A protein surface that mixes aromatic rings with charged groups poses a double problem: a binder must cover the rings while replacing the water it strips from the charges. Here the surface belonged to a nitroreductase domain-containing protein from Bacteroidales, and the binder was a nanobody. All structures and binding outcomes were computed, and none was tested by experiment.

Target sequence: MTAIDTYFATRATVRAYTDKEIDRNLLINLIELASHAPTTGNMQLYSVIVSSTRQEREAISPAHFNQPQVTSGAGVVLTFCVDINRFCKWCSINDAEAGFDNMQALMYGVLDCSMFAQQFNTLAEMHGLGCCYLGTTLFNAPLISEVLCLPDRVIPLITLTVGYPAASTVISDRLPVKGIIHDGLYHDYSGDDIRELYAEKEALPENIGFVRENGKNTLAQVYAEVRYPRGMNEEFSAVLNNYLDKVLFKADPIKRDE

Starting nanobody: QVQLVESGGGLVQAGDSLRLACAASGITSGIVYMGWFRQAPGKEREYIARIIWTLGITYYADSVKGRYTISRDNAKNTAYLQMNSLKPEDTANYYCAAEIFRIRGGGEEFYDYWGQGTQVTVSS

Structure prediction before any mutation:
Amino acid sequence: MTAIDTYFATRATVRAYTDKEIDRNLLINLIELASHAPTTGNMQLYSVIVSSTRQEREAISPAHFNQPQVTSGAGVVLTFCVDINRFCKWCSINDAEAGFDNMQALMYGVLDCSMFAQQFNTLAEMHGLGCCYLGTTLFNAPLISEVLCLPDRVIPLITLTVGYPAASTVISDRLPVKGIIHDGLYHDYSGDDIRELYAEKEALPENIGFVRENGKNTLAQVYAEVRYPRGMNEEFSAVLNNYLDKVLFKADPIKRDE
Amino acid sequence: QVQLVESGGGLVQAGDSLRLACAASGITSGIVYMGWFRQAPGKEREYIARIIWTLGITYYADSVKGRYTISRDNAKNTAYLQMNSLKPEDTANYYCAAEIFRIRGGGEEFYDYWGQGTQVTVSS
């Protein structure tokens, strides 16, 4: 097994950081290297906002429900944004009308931004940094936009905390790989297939504990009823949809002189 | 250790106003929602109002729209329910509820907590 294979097999999320500051030149170099990730038509529909001072990190913390890694040690918070604004401005000053105010353009930006962020995550970890993706960015996109002074056509998508590790980590479980590979066509799962595929995850003592502490009968009920309940998904989807209408789908036209 | 404590209930006359408060303590992360429910004797618990904590967006049940206003004080972790033009039909035990964010097993979890309730009685 190669050193590369070992890294990918053993990497884990780090949520606590020391007081050691990340060298600015290192951070810039890792971002530059990450930008070599593939993008839609080489458009690079992303930007990254760096919150490094304590004041900057505290300002963004409420939008992430004050998760402790946001202000841990001398870490930094990276907000990876879909950036359609830069591309549209480039078109405008070159006498082209960009048709980038729709779901297709958003998806291009989501793909670009996600591949960029994940490549940065890998590079940072390979240089001795620890990272944590926050699952809260889209819940509070309007607040993040306000705090970071984002213009129309710049949409916060992914937040990553980064710092030198202060705590040991536990490698998360994965489904058996046979459950995600389909040869030739999508091969739908029988009930027996699903039971076999999830059996190890359901048997983990931690997951058994979650089922019991939440008063549920199955781990799937914990996921669907406690962690990602329909009501919350629907309300925050409406919040996000209204925000996207305002800043992208129905945003005011790009001003030519700006 | 999360606790929600309601206050401000009491006996009032029809047409009066009353302001309820719900103070949250023991919060180690963030509030997602705070809201109010009520239950009259022999009736099912009825949703009244809620607020998305970070964004300030408010929602109301049709039965109280225009008469009740929910608000928040972030610094005190406290939600308020301003009840105007009270009717005898508003008589109930009023419960505060909160949905609190936390990380468990590497995932985001949202837990419901309930206060003990505060009685509001509106006489005709």

Numbering runs sequentially along each chain, without an antibody scheme. Every swap was made in the nanobody, usually in its binding loops (CDR1 to CDR3), and each candidate was compared with the parent sequence, the best design up to that point.

## Candidate 1

Our calculations indicated that Gly30 to Ser with Arg104 to Lys strongly disfavored complex formation. In CDR1, Gly30 had hydrogen-bonded backbone to backbone with target Phe65. In CDR3, Arg104 had lain against target Phe210 and formed a salt bridge with Glu213. Lysine keeps the charge without the flat guanidinium group, but no reliable pose emerged to implicate either swap.

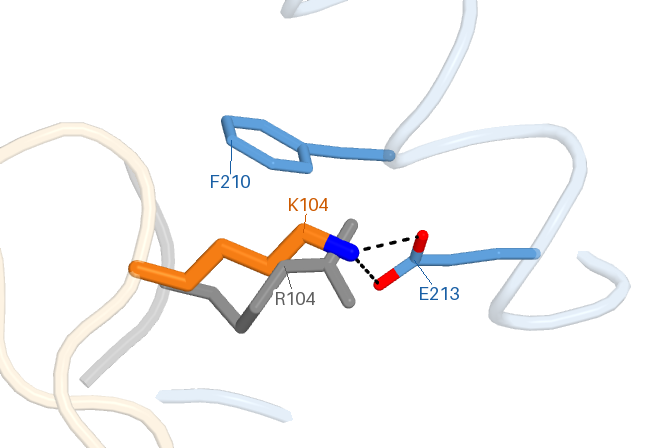
Arg104 to Lys near Phe210 and Glu213, with the old side chain gray, the new orange and target residues blue. Only one of the repeated predictions is pictured each time, with dashes for its possible hydrogen bonds; the text follows the consensus of the predictions, so the two can differ.

## Candidate 2

With Leu55 to Val and Phe110 to Tyr, the nanobody was predicted to bind far more loosely. Leu55 in CDR2 had only grazed the target, whereas Phe110 in CDR3 had rested on target Phe139 and Met232. A hydroxyl may be costly among such nonpolar neighbors, though the pose was too uncertain to tell.

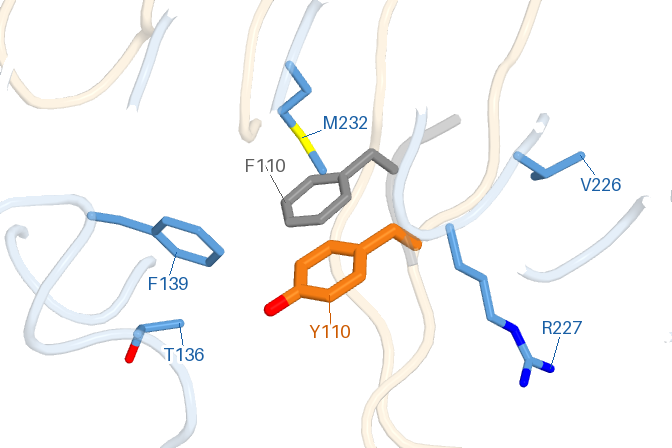
Phe110 to Tyr near target Phe139 and Met232.

## Candidate 3

Tyr33 to Trp with Glu109 to Asp appeared, in the models, to impair binding severely. Tyr33 had contacted target Met232 and Phe236 and hydrogen-bonded to Glu235, while Glu109 had paired with target Arg227. Tryptophan lacks the hydroxyl and aspartate reaches less far, but the candidate could not be placed with confidence.

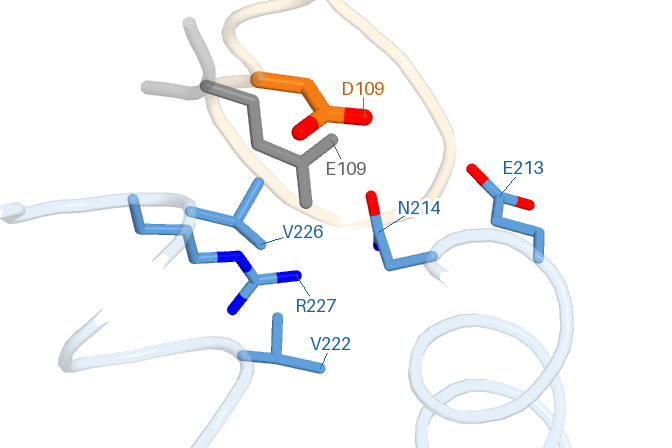
Glu109 to Asp near target Glu213 and Arg227, laid onto the parent's pose.

## Candidate 4

Tyr33 to Ser, Leu55 to Phe and Glu108 to Asp gave a complex predicted to be much looser than the parent's. Serine removed the ring that had covered target Met232 and Phe236, and aspartate shortened a side chain bonded to the backbone of target Gly135. No dependable arrangement was found.

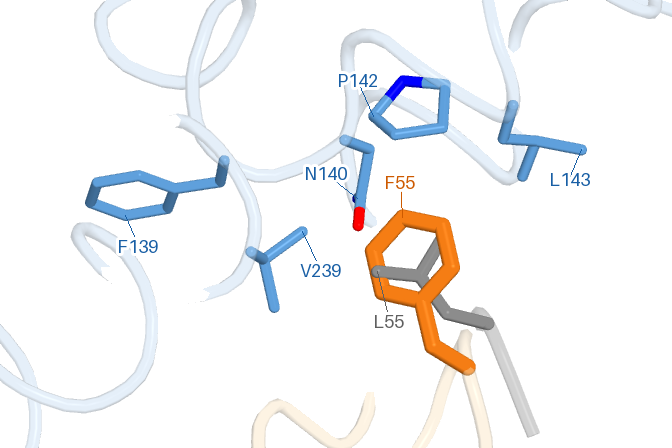
Leu55 to Phe near target Phe139, Pro142 and Leu143.

## Candidate 5

The calculations indicated that Val32 to Trp, Thr54 to Gln and Tyr111 to Ser together weighed heavily against binding. Val32 had sat against target Phe65 and Phe236, Thr54 had hydrogen-bonded to Asn140, and Tyr111 to Glu213. The larger residues at 32 and 54 may have crowded the interface, although its geometry remained unresolved.

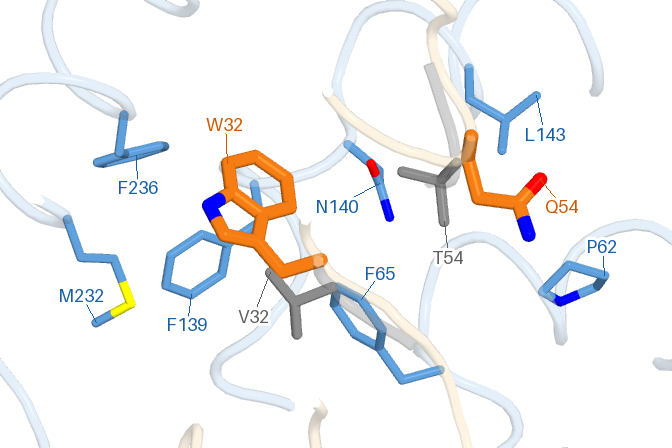
Val32 to Trp and Thr54 to Gln near target Phe65, Asn140 and Phe236.

## Candidate 6

With Ser29 to Gly and Val32 to Asp, predicted binding was far weaker. Ser29 had scarcely met the target. No trustworthy pose resulted, but burying a carboxylate where valine had touched two target phenylalanines would plausibly be expensive.

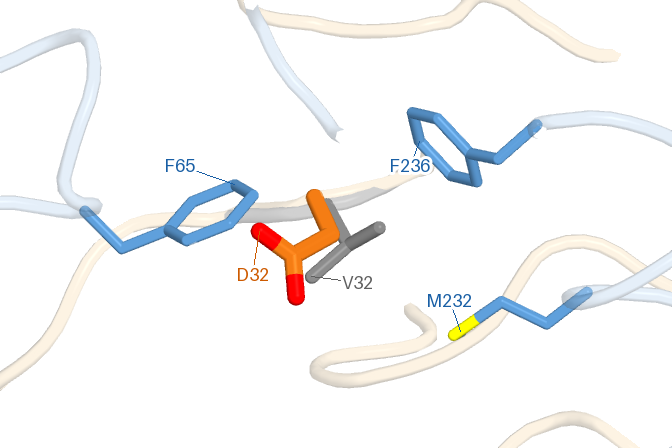
Val32 to Asp near target Phe65 and Phe236, laid onto the parent's pose.

## Candidate 7

Arg102 to Ile, Glu108 to Gly and Glu109 to Asp appeared to impair modelled binding. Asp109 preserved the salt bridge to target Arg227. Ile102 and Gly108, however, gave up the links to target Glu213 and Gly135 with nothing in return, and Arg104 left Phe210.

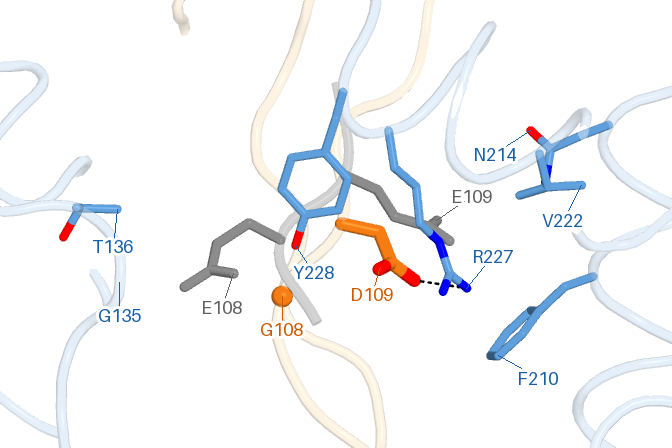
Glu109 to Asp and Glu108 to Gly near target Gly135 and Arg227.

## Candidate 8

Glu108 to Pro with Glu109 to Tyr was predicted to bind more tightly than the parent sequence, and replaced it. Glu109 had paired with target Arg227 but also lay near the like charge of Glu213. Tyrosine removed that conflict and lay across Phe210, Val226 and Arg227, while Pro108 exchanged the Gly135 hydrogen bond for contact with Tyr228.

Nanobody residues 104 and 105 gained backbone hydrogen bonds to Arg227, although Arg102 lost its salt bridge. Better packing and a stiffer loop may have outweighed the lost ion pairs.

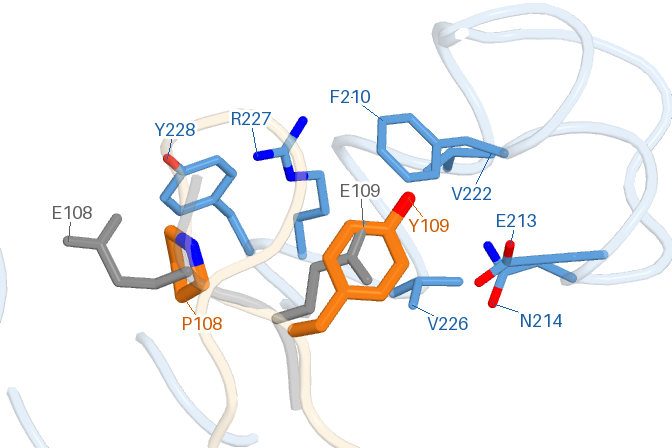
Glu109 to Tyr and Glu108 to Pro near target Phe210, Arg227 and Tyr228.

## Candidate 9

Our calculations indicated that Ile31 to Pro, Gly106 to Tyr and Phe110 to Leu greatly disfavored the complex. Ile31 and Gly106 had made only glancing contact, whereas Phe110 had met target Arg227, Pro229 and Met232. With no credible pose, lost aromatic packing could not be separated from loop distortion.

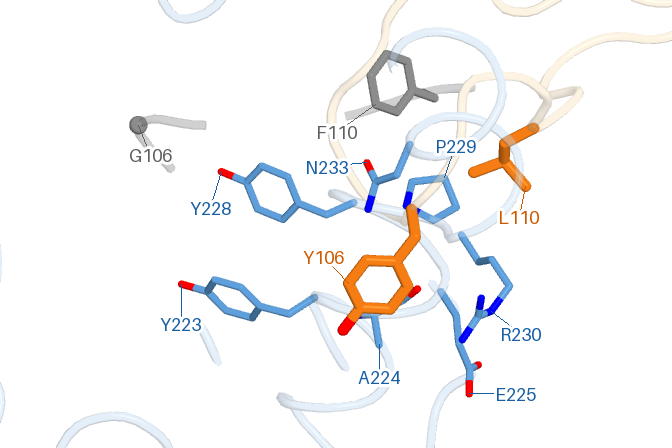
Phe110 to Leu and Gly106 to Tyr near target Tyr228 and Pro229, laid onto the parent's pose.

## Candidate 10

With Ser29 to Thr, Leu55 to Ile and Arg104 to Asn, the expected binding was much looser. Thr29 gained a backbone hydrogen bond to target Asn66, and residue 55 shifted from Pro142 and Leu143 to Val239. Asn104 still hydrogen-bonded to Glu213 but surrendered the salt bridge, the Phe210 contact and the Arg227 bond, a likely source of the loss.

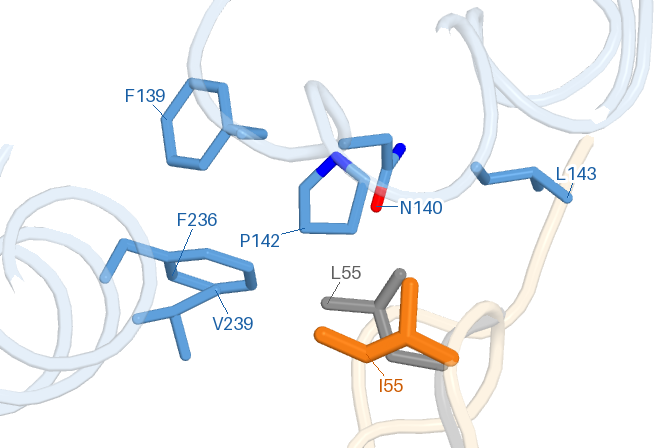
Leu55 to Ile near target Pro142, Leu143 and Val239.

## Candidate 11

Ser29 to Thr, Arg50 to Lys and Ile103 to Leu appeared to improve predicted binding, and all three were retained. Lys50 in CDR2 maintained the salt bridge to target Glu235. Thr29 remained peripheral, Leu103 only brushed Gln67 where isoleucine had rested on it, and the bonds from residues 104 and 105 to Arg227 disappeared. These contacts did not explain the gain.

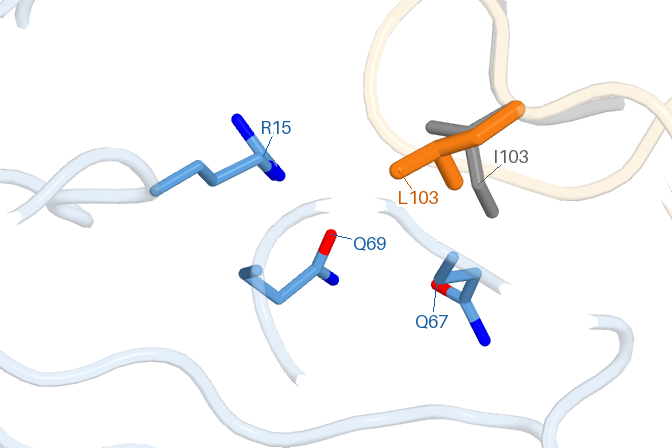
Ile103 to Leu near target Arg15, Gln67 and Gln69.

## Candidate 12

Gly106 to Glu, Tyr111 to Arg and Asp112 to Thr gave a complex predicted to be tighter, and this became the parent sequence. Where glycine had offered almost nothing, Glu106 hydrogen-bonded to Thr13 and Ser172, hydroxyl-bearing residues in target loops. Gly105 bonded to target Arg15, and Arg104 regained Arg227. Residue 111 lost its bond to Glu213 and residue 112 stayed clear of the target, so the new polar anchoring seemed the likeliest benefit.

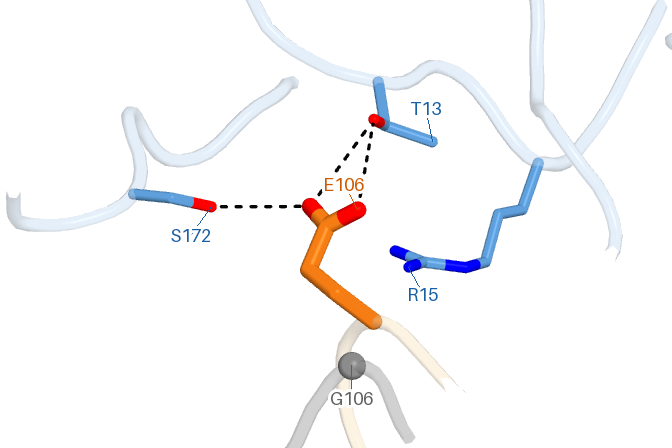
Gly106 to Glu near target Thr13, Arg15 and Ser172.

## Candidate 13

The calculations indicated that Gly30 to Ala with Phe101 to Asn sharply disfavored association. Ala30 touched target Phe65 but lacked glycine's backbone hydrogen bond. In CDR3, Phe101 had spanned target Phe65, Gln67 and Thr136, whereas the smaller, polar asparagine reached only Phe65. Both swaps probably loosened the hold on this target loop.

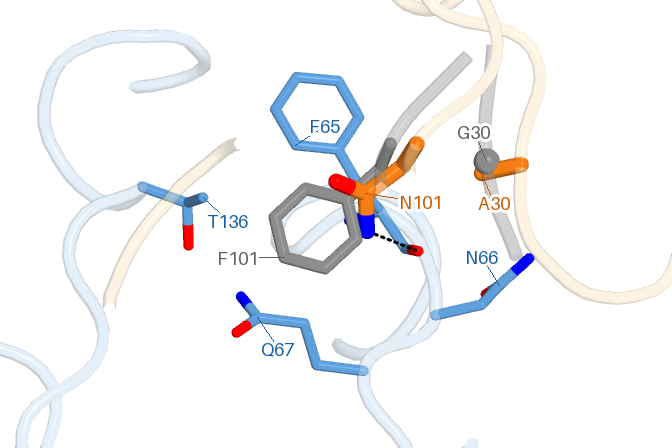
Phe101 to Asn and Gly30 to Ala near target Phe65, Gln67 and Thr136.

## Candidate 14

With Ile52 to Lys, Tyr59 to Asn and Phe110 to Met, predicted affinity fell steeply. In CDR2, Lys52 abandoned isoleucine's contact with target Phe236, and Asn59 no longer reached Glu235. Met110 kept Phe139 and Met232 but lost Phe65. Tyr33 also lost its hold on the target's Met232, Glu235 and Phe236, suggesting wider disruption along that helix.

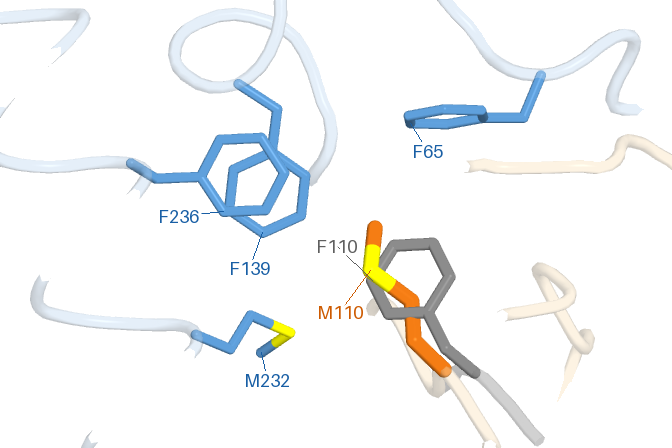
Phe110 to Met near target Phe65, Phe139 and Met232.

## Candidate 15

Lys50 to Arg, Glu99 to Asp and Arg104 to Thr appeared to weaken computed binding. Residue 50 kept its salt bridge, and residue 99 had been marginal. Arg104 had bridged target Glu206 and Glu213 and bonded to Arg227, whereas threonine retained only the Phe210 contact. A returning salt bridge from Arg102 to Glu213 evidently did not compensate.

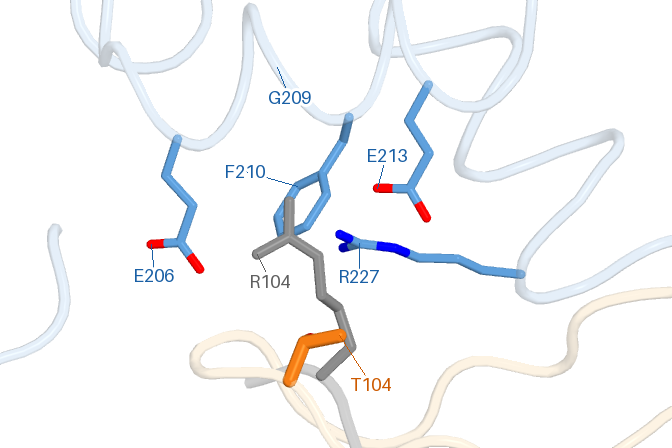
Arg104 to Thr near target Glu206, Phe210 and Glu213.

## Candidate 16

Ile57 to Phe, Gly105 to Ser and Tyr109 to Phe were predicted to bind more loosely than the parent sequence. Residue 57 still met target Val239, but Ser105 lost the backbone bond to Arg15. Phe109, unable to hydrogen-bond to Asn214, moved from Phe210 and Val226 to Arg227. The tyrosine hydroxyl may therefore have helped position the ring.

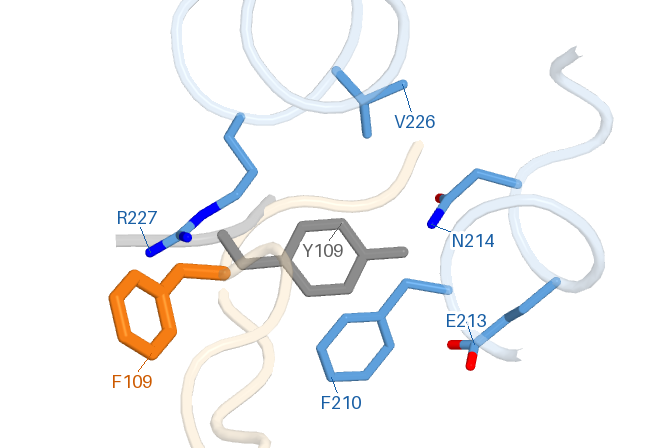
Tyr109 to Phe near target Phe210, Asn214 and Arg227.

## Candidate 17

Our calculations indicated that Leu55 to Asn with Arg104 to Val strongly disfavored complex formation. Asn55 left target Pro142, and Val104 touched Phe210 without pairing with either glutamate. Tyr109 also slipped off Phe210. As with threonine, packing alone seemed a poor substitute for arginine.

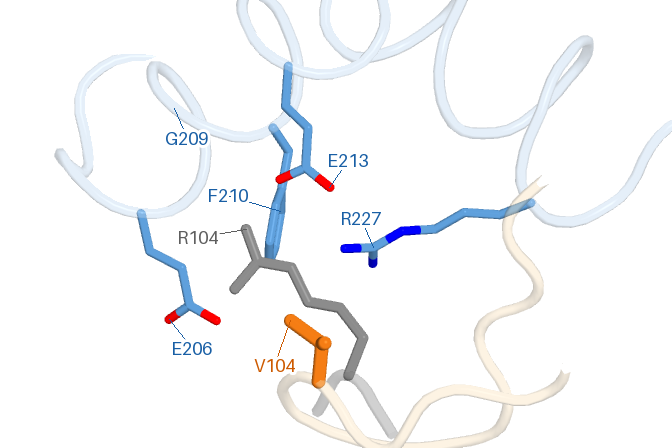
Arg104 to Val near target Glu206, Phe210 and Glu213.

## What the site favored

Candidate 12 was the best overall, with a confidently modelled interface and predicted binding far better than the start. It carried Thr29, Lys50, Leu103, Glu106, Pro108, Tyr109, Arg111 and Thr112.

Final nanobody: QVQLVESGGGLVQAGDSLRLACAASGITTGIVYMGWFRQAPGKEREYIAKIIWTLGITYYADSVKGRYTISRDNAKNTAYLQMNSLKPEDTANYYCAAEIFRLRGEGPYFRTYWGQGTQVTVSS

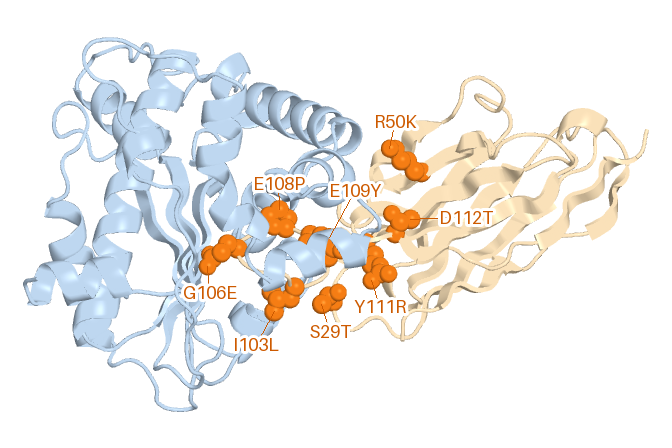
The final complex, with the target pale blue, the nanobody pale orange and side chains differing from the start as orange spheres.

Because swaps always came in groups, each positional preference is an inference. The predictions favored nonpolar cover for the target's Phe65, Phe139, Met232 and Phe236, supplied by compact Val32 and Ile52 and aromatic Tyr33, Phe101 and Phe110. They also favored leucine at 55, against target Pro142.

Around this core, they favored matched polar partners: a cation at 50 for target Glu235, Thr54 for Asn140, Glu106 for Thr13 and Ser172, and arginine at 104 to cross Phe210 and pair with Glu206 and Glu213. Tyr109 supplied both packing and a bond to Asn214, next to Pro108 on target Tyr228. Glycines at 30 and 105 allowed backbone bonds to the target.

The predictions argued against charge or extra bulk at 32, charge at 52, an acid at 109 beside target Glu213, smaller side chains at 101 and 104, and even conservative replacements for Phe110.